A binder for this site on acetaldehyde dehydrogenase from Burkholderiales faces a mixed chemical problem. Phenylalanine and methionine side chains offer nonpolar surface, but they lie among acidic residues and glycine-containing loops, whose polar groups need new partners if they are shielded from water. Every structure and binding effect described here comes from computation, and none from measurement.

Target sequence: MTSTREAVVATPHALRVIGELQQRHGALMFYQSHGCCDGSTPMCFVQGEMGLNASDVLLGQIGGVPFYASEAQAEYLQATQLVIDVGQGSLGTFSLEDADGLHFKALSRLWPEPEALPEAQPPRG

Starting binder, a 69-residue minibinder: EEFERFLRKNADFLERNPDRFGPKEAARLFERFVEQFAERNGLSDEEVRRFRRLRERLLERFRLFRRLR

Predicted starting complex, target first:
Amino acid sequence: MTSTREAVVATPHALRVIGELQQRHGALMFYQSHGCCDGSTPMCFVQGEMGLNASDVLLGQIGGVPFYASEAQAEYLQATQLVIDVGQGSLGTFSLEDADGLHFKALSRLWPEPEALPEAQPPRG
Amino acid sequence: EEFERFLRKNADFLERNPDRFGPKEAARLFERFVEQFAERNGLSDEEVRRFRRLRERLLERFRLFRRLR
């Protein structure tokens, strides 16, 4: 089967950190609120520590951990893929990785378009 | 100071999400943050006491904010 196109994915570094947090804390959850620039930092909690409300949606999973977002954030992201990475340095949040001096961060990118793949042509030489 | 700034940002985060955190969860999250930050950064007992007082003020602010909703 072809790979499933996912609204949210994680870098290899983020996947390693997620795995370490799962071993330490058990089942996890991610949440990202709507915001621009510095206001949209993803947060990682033990499953159930953060309640969800009717305006939240499940975007997908990373490392087997459900990734939730506000409805507004999900609408903002419809044209893009959310890539979760890890940065060095504590941001001083309630997020679980903060204890390790790290912070998850979100990068938006346009999904690669299959229709935009030009036919490869060999150079003339 | 950096730690005080973090506590204020965390209080703002809770207040932006009042339906997602009850008072007990907010207190637990603050307690975990202070404990982990103090341990990782080797805070003195005096620093810990000062930050616990700030934490209590911010929790009270959150509880009041939640009640007014």

The binder meets the target through its first two helices and the loop joining them. Helix 1 lies against target L91 to F94, the loop against target M50 to N53, and helix 2 against target F45, E49, F94 and A99. All mutations are in the binder. Each candidate is made from, and compared with, the template, which is the best design so far and initially the starting binder.

Candidate 1 combines D19S, F21V, R32K and R40Y and is predicted to bind much more weakly, with no reliable placement on the target. In the template, loop residue D19 only grazes target N53, while F21 rests on target F45 and M50. On helix 2, R32 forms a salt bridge with target E49, and R40 hydrogen bonds to the backbone of target D98 and A99. Valine offers less nonpolar surface, lysine has a shorter reach and tyrosine has no positive charge, so several losses may add up.

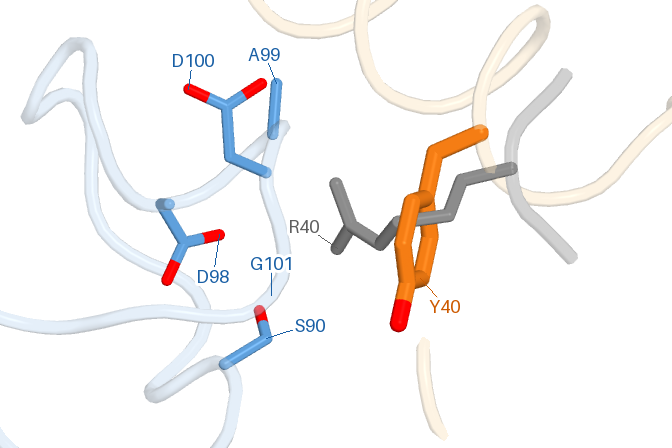
R40Y near target D98, A99 and D100, with the old side chain gray, the new one orange and target residues blue, as in all close-ups. Here and below, any dashes link polar atoms that lie close in one sampled model; a bond that most other predictions lack is treated as absent in the text.

With R20A, L29F and R40K, candidate 2 is also predicted to bind far more weakly, and its pose is uncertain. R20, in the binder loop, normally hydrogen bonds to target Y31 and N53, pairs with target D56 and lies along target M50 and G51. Alanine can supply none of those side-chain bonds. The candidate also enlarges L29, which sits against target F45 and F94, and shortens the backbone-binding side chain at position 40.

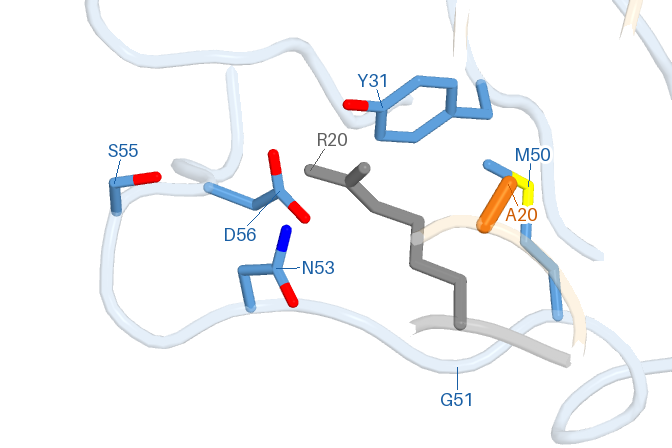
R20A beside target Y31, M50, G51, N53 and D56.

Candidate 3 carries L14I, E25D, L29I and F33L. Predicted binding is much weaker, and no dependable complex emerges. Binder L14, L29 and F33 all touch target F94 in the template, whereas E25 just brushes target E49. The mutations look conservative, but isoleucine branches closer to the backbone than leucine, and leucine lacks the flat face of phenylalanine. Together they may spoil the fit around target F94.

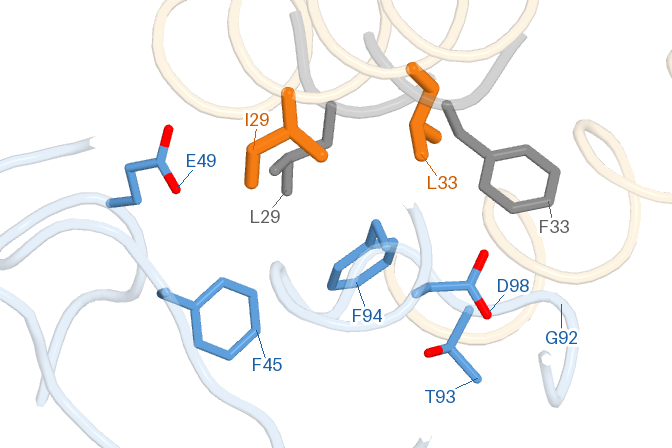
L29I and F33L near target F45, G92, T93 and F94.

For candidate 4, F6E, N10W, E25H and L29R give far weaker predicted binding without a trustworthy pose. Charges replace binder F6, which covers target L91 and G92, and L29, which meets target F45 and F94. Burying either charge would probably be costly. Tryptophan also displaces N10, a small helix 1 residue that hydrogen bonds to the backbone of target G92.

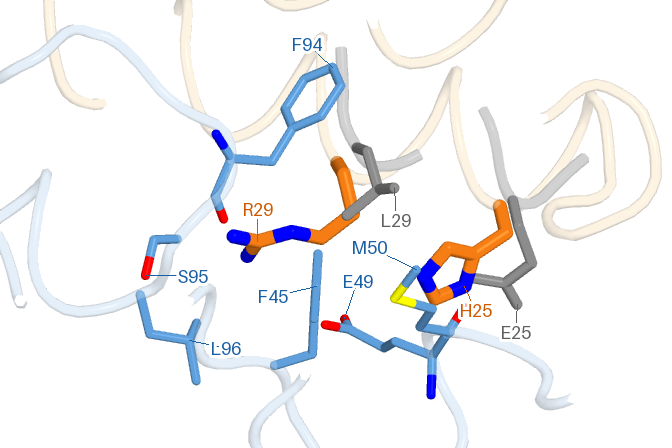
L29R and E25H near target F45, E49 and F94, with the variant laid onto the template's pose.

N17K, E25K and F33L make up candidate 5, which is predicted to bind much more weakly and cannot be placed with confidence. Binder N17 originally touches target M50, and F33 spans target G92, T93 and F94. A lysine near target E49 might seem attractive, yet any benefit does not rescue this combination. The loss of the ring at position 33, shared with candidate 3, is one possible cause.

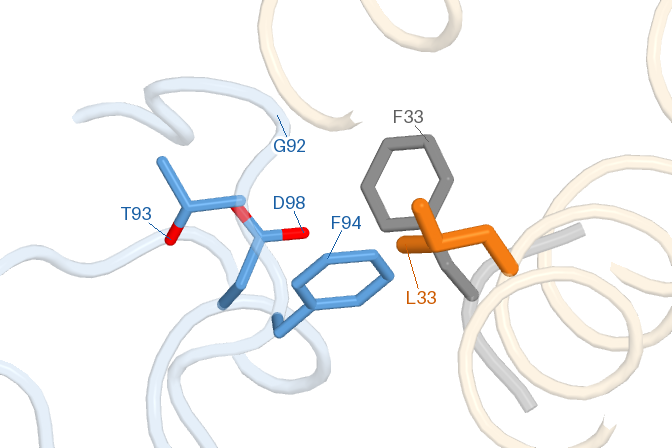
F33L beside target G92, T93 and F94.

Candidate 6 introduces K9E, N10S and R32L. It is predicted to bind far more weakly, and its position on the target is unresolved. Binder K9 has only a marginal contact with target L91, but the other mutations affect defined polar interactions. Serine may be too short to reach the backbone of target G92 as N10 does, and leucine cannot replace the salt bridge from R32 to target E49.

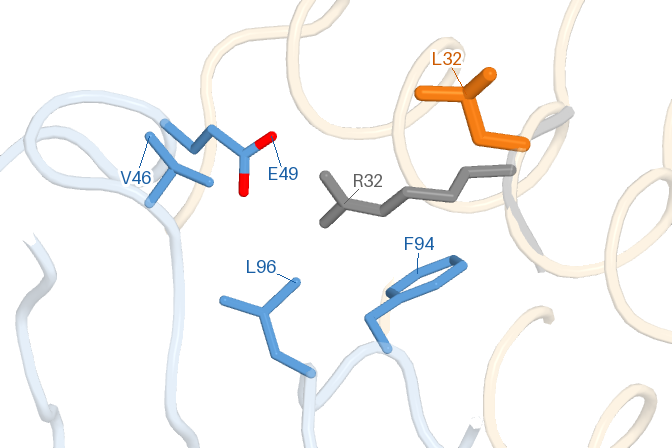
R32L near target V46, E49 and F94, with the variant laid onto the template's pose.

Candidate 7, with N10M, F13I and R20S, is predicted to bind much more weakly, again without a credible pose. On helix 1, methionine gives up the amide of N10, and isoleucine replaces the F13 ring that lies across target M43, F45 and F94. In the loop, serine has neither the length nor the charge with which R20 engages target D56.

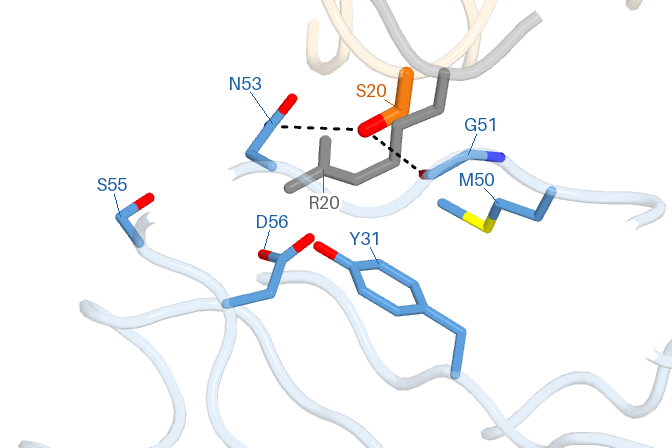
R20S beside target Y31, M50, N53 and D56.

The mutations F13L, R20F, F21H and L29K leave candidate 8 with far weaker predicted binding and no settled pose. Binder F13, F21 and L29 all contact target F45 in the template, and each becomes smaller or more polar. Phenylalanine at position 20 could in principle lie against target Y31, but it cannot form the arginine's salt bridge.

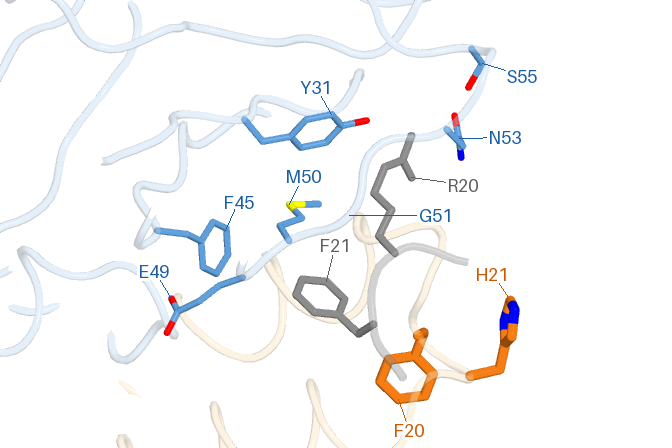
R20F and F21H near target Y31, F45, M50 and N53, with the variant laid onto the template's pose.

Candidate 9 contains N10V, L29H and R40Y and is predicted to bind much more weakly, with its placement in doubt. Valine has no side-chain donor for the backbone of target G92, and histidine brings polar nitrogens to the contact with target F45 and F94. Tyrosine is unlikely to reproduce the bonds from binder R40 to target D98 and A99.

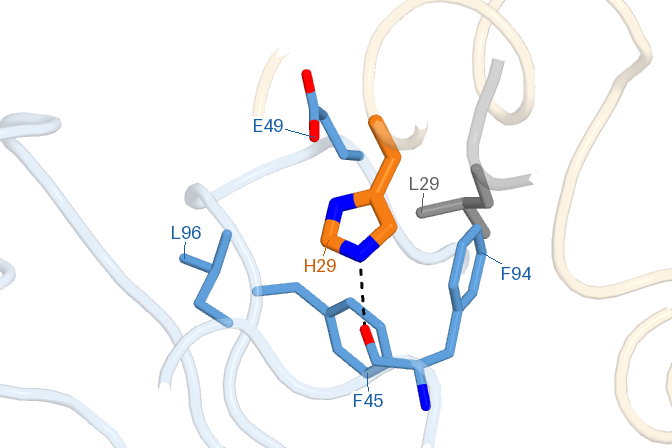
L29H near target F45, E49 and F94.

Candidate 10 has the single mutation F21Y. It is predicted to bind far more weakly and yields no reliable pose. The only addition is a hydroxyl on the binder ring that rests against target F45 and M50. A reasonable inference is that this position needs a closely fitting, wholly nonpolar group, which would also agree with the valine and histidine variants.

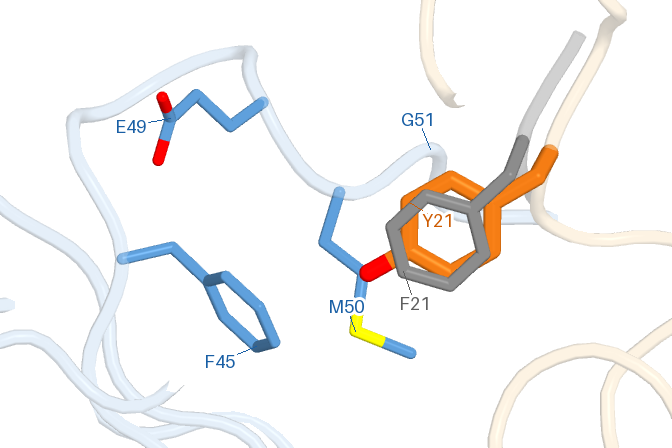
F21Y beside target F45, E49, M50 and G51.

Candidate 11 brings together K9R, F30L, E39R and R63K and is predicted to bind more tightly. Where binder K9 scarcely reached target L91, R9 hydrogen bonds to the backbone of target L91 and G92. A guanidinium group, with its several donors, suits exposed loop carbonyls. L30 keeps the contact that F30 made with target F94, and positions 39 and 63 have no persistent target contact before or after. Elsewhere, binder R20 gains a bond to the backbone of target G51, and F21 and E25 settle against target E49. R9 is a plausible contributor, although its effect is not isolated. All four mutations enter the template.

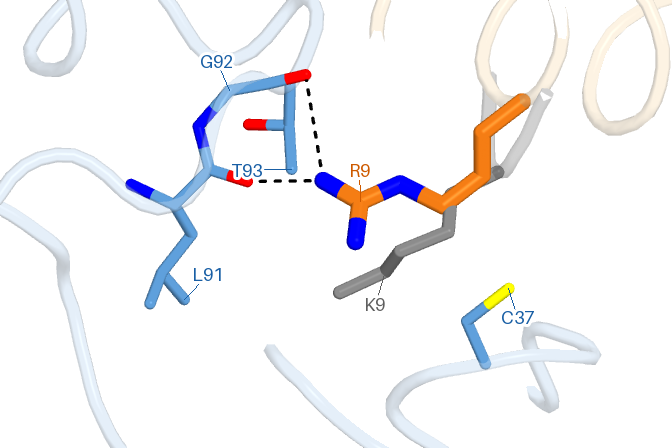
K9R beside target L91, G92 and T93.

Candidate 12 adds F6L, E25Q and Q36N, and it too is predicted to bind more tightly. Each new residue keeps its predecessor's partner: binder L6 meets target G92, Q25 meets target E49 and N36 meets target A99. The contacts do not explain the gain, since R9 loses its bond to target G92, F21 leaves target E49 and F33 leaves target T93. Removing a negative charge beside target E49 may relieve repulsion. This candidate becomes the template.

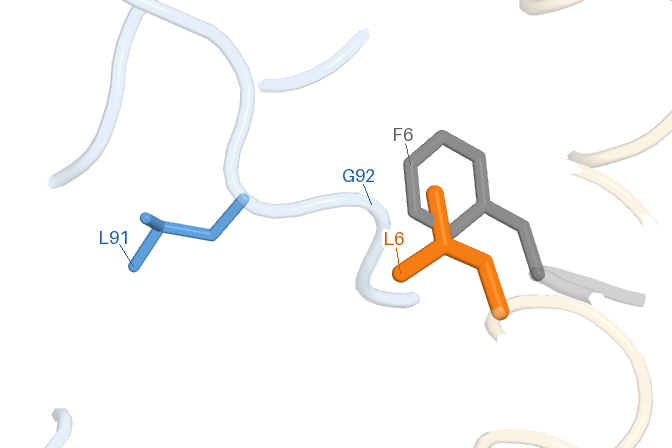
F6L beside target L91 and G92.

With F13E, R20I, F21V and Q25H, candidate 13 is predicted to bind much more weakly. Binder E13 has no lasting contact where F13 covered target M43 and F94. I20 still touches target Y31 and M50 but loses the arginine's hydrogen bonds and its salt bridge to target D56. V21 retains target M50 but not F45, and L30 parts from target F94. New contacts, including a bond from H25 to the backbone of target G48, evidently do not compensate.

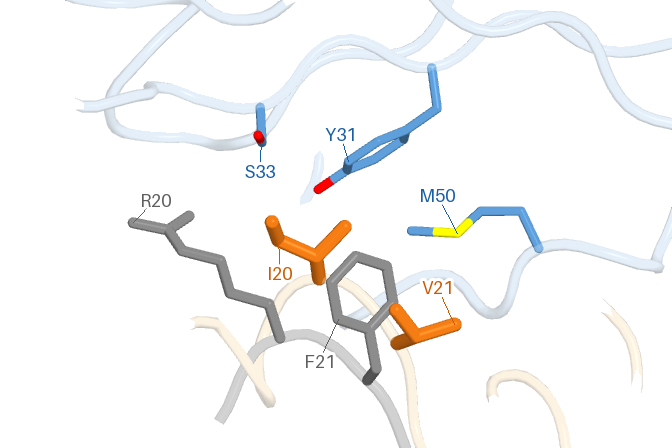
R20I and F21V near target Y31 and M50, with the old binder laid onto the new pose.

Candidate 14 carries N10W, R20N and F33N. Its predicted binding is far weaker, although the model remains rich in hydrogen bonds. Binder W10 keeps the bond to the backbone of target G92, N20 bonds to target G51, N53 and D56, and N33 bonds to the backbone of target T93. However, position 20 loses the salt bridge and target Y31, and position 33 no longer covers target G92. Neutral hydrogen bonds may be a poor exchange for a charge pair and an aromatic surface.

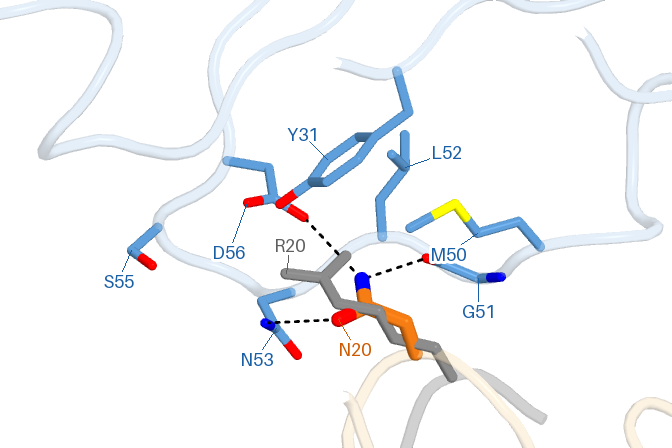
R20N beside target Y31, G51, N53 and D56.

R69Q alone defines candidate 15, which is predicted to bind more tightly. This is the binder's C-terminal residue, and neither side chain holds a steady contact with the target. Hydrogen bonds appear elsewhere, from binder D19 to target N53 and from R9 and Q25 to the backbone of target G92 and G48, respectively. Any effect is presumably indirect, and the contacts do not reveal its route. R69Q is carried forward.

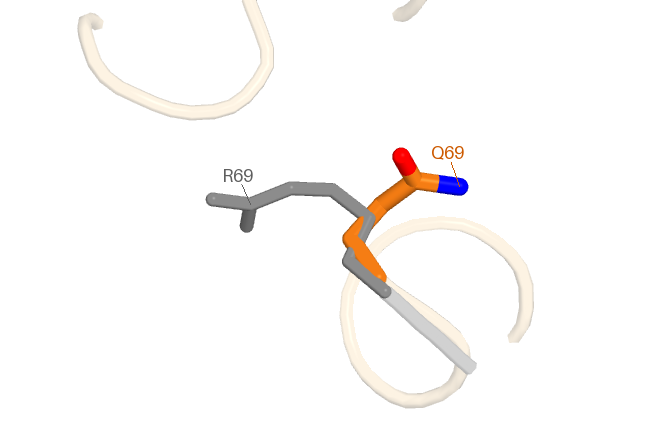
R69Q, with no target residue close enough to be drawn.

Candidate 16 combines N10L, L29R and F33M and is predicted to bind much more weakly, with no convincing pose. All three original binder residues touch target F94. Leucine removes the amide that bonds to target G92, arginine puts a charge against target F45 and F94, and methionine replaces a rigid ring with a flexible chain.

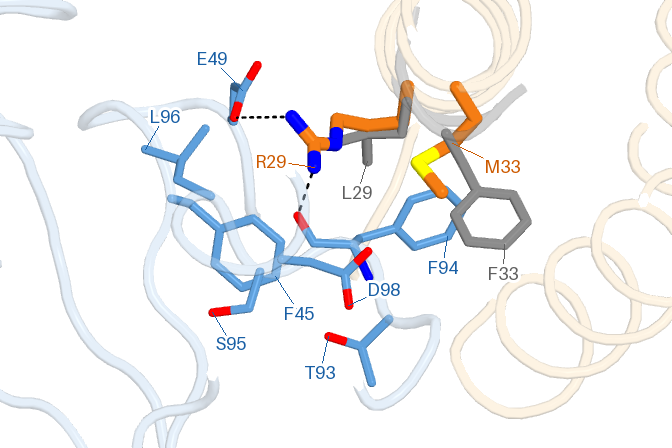
L29R and F33M near target F45, T93 and F94.

For candidate 17, R9W, F21H and L30F give far weaker predicted binding. Binder W9 lies against target M43 and T93 but gives up the bonds to the backbone of target L91 and G92. H21 loses hold of target F45 and M50, while F30 still touches target F94. The interface also shifts: binder N10 gains a bond to the backbone of target F94, F13 trades target F94 for F45, and D19 and R20 lose bonds to target N53 and G51. The result agrees with the sensitivity of position 21, though other changes may contribute.

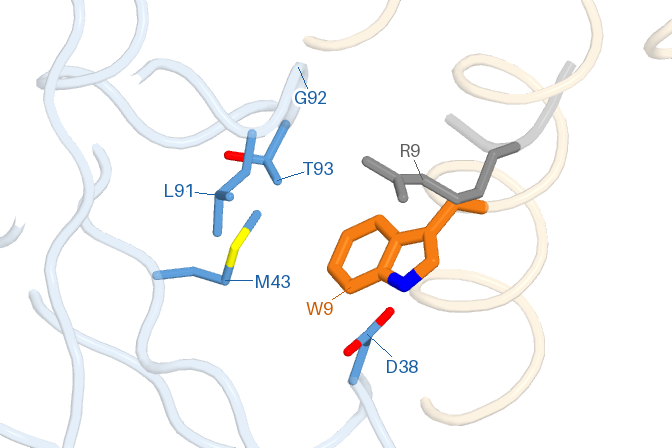
R9W near target M43, L91, G92 and T93.

Candidate 18, bearing only A27E, is predicted to bind about as tightly as the template. This helix 2 position has no stable target contact as either residue, which probably explains the tolerance. The bond from binder Q25 to target G48 disappears without evident cost. The mutation is not retained.

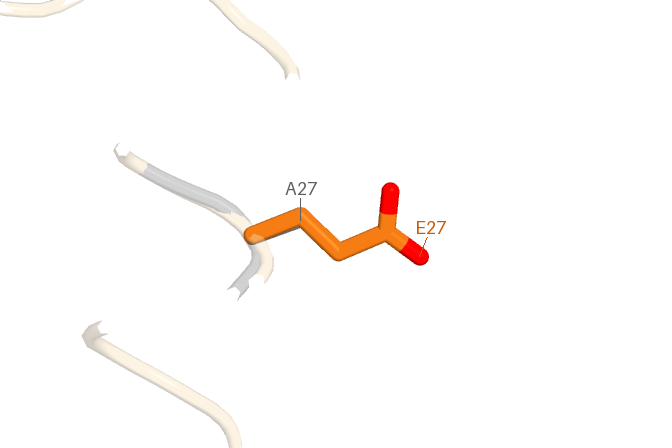
A27E, with no target residue close enough to be drawn.

Candidate 19 introduces N10W, R20Y and L30W and is predicted to bind far more weakly, without a dependable pose. Tryptophans at binder positions 10 and 30 may crowd target F94, which both original residues touch. Tyrosine can donate a hydrogen bond but cannot replace the charge that R20 presents to target D56.

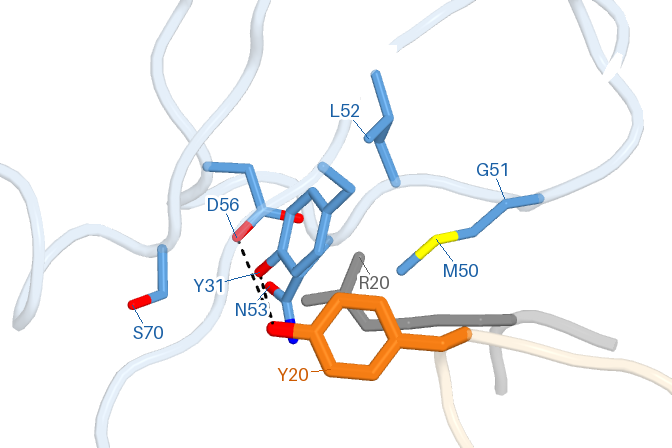
R20Y beside target Y31, M50, N53 and D56.

The best design overall is candidate 15, which carries F6L, K9R, E25Q, F30L, Q36N, E39R, R63K and R69Q. It has a confidently modelled interface and is predicted to bind much more tightly than the starting binder.

Final sequence: EEFERLLRRNADFLERNPDRFGPKQAARLLERFVENFARRNGLSDEEVRRFRRLRERLLERFKLFRRLQ

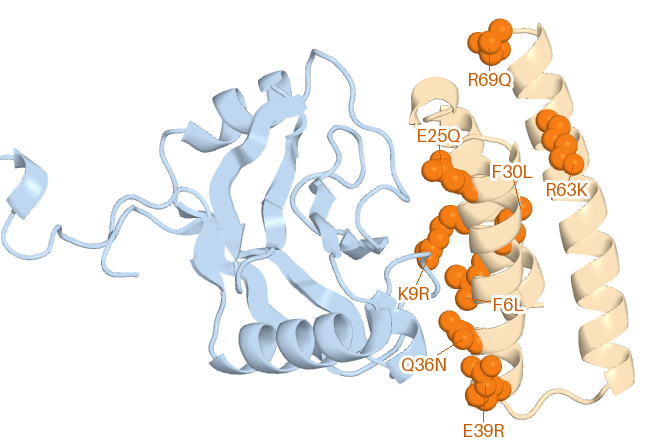
The final complex, with the target pale blue, the binder pale orange and side chains that differ from the start shown as orange spheres.

The predictions favor a nonpolar core over target M43, F45, M50 and F94, supplied by binder F13, L14, F21, L29 and F33, with leucine sufficient at positions 6 and 30. Around it they favor arginine at binder position 20 for target Y31, G51 and D56, arginine at 32 for target E49, and R9 and N10 as donors to the backbone of target L91 and G92. The best design also has neutral Q25 beside target E49, with N36 and R40 against target A99. They argue against adding charges or polar groups to the core, reshaping its side chains, or replacing N10 or R20. Among these interface positions, only F21 is tested alone, and there even an added hydroxyl is strongly disfavored, while the other preferences are inferred from combined mutations.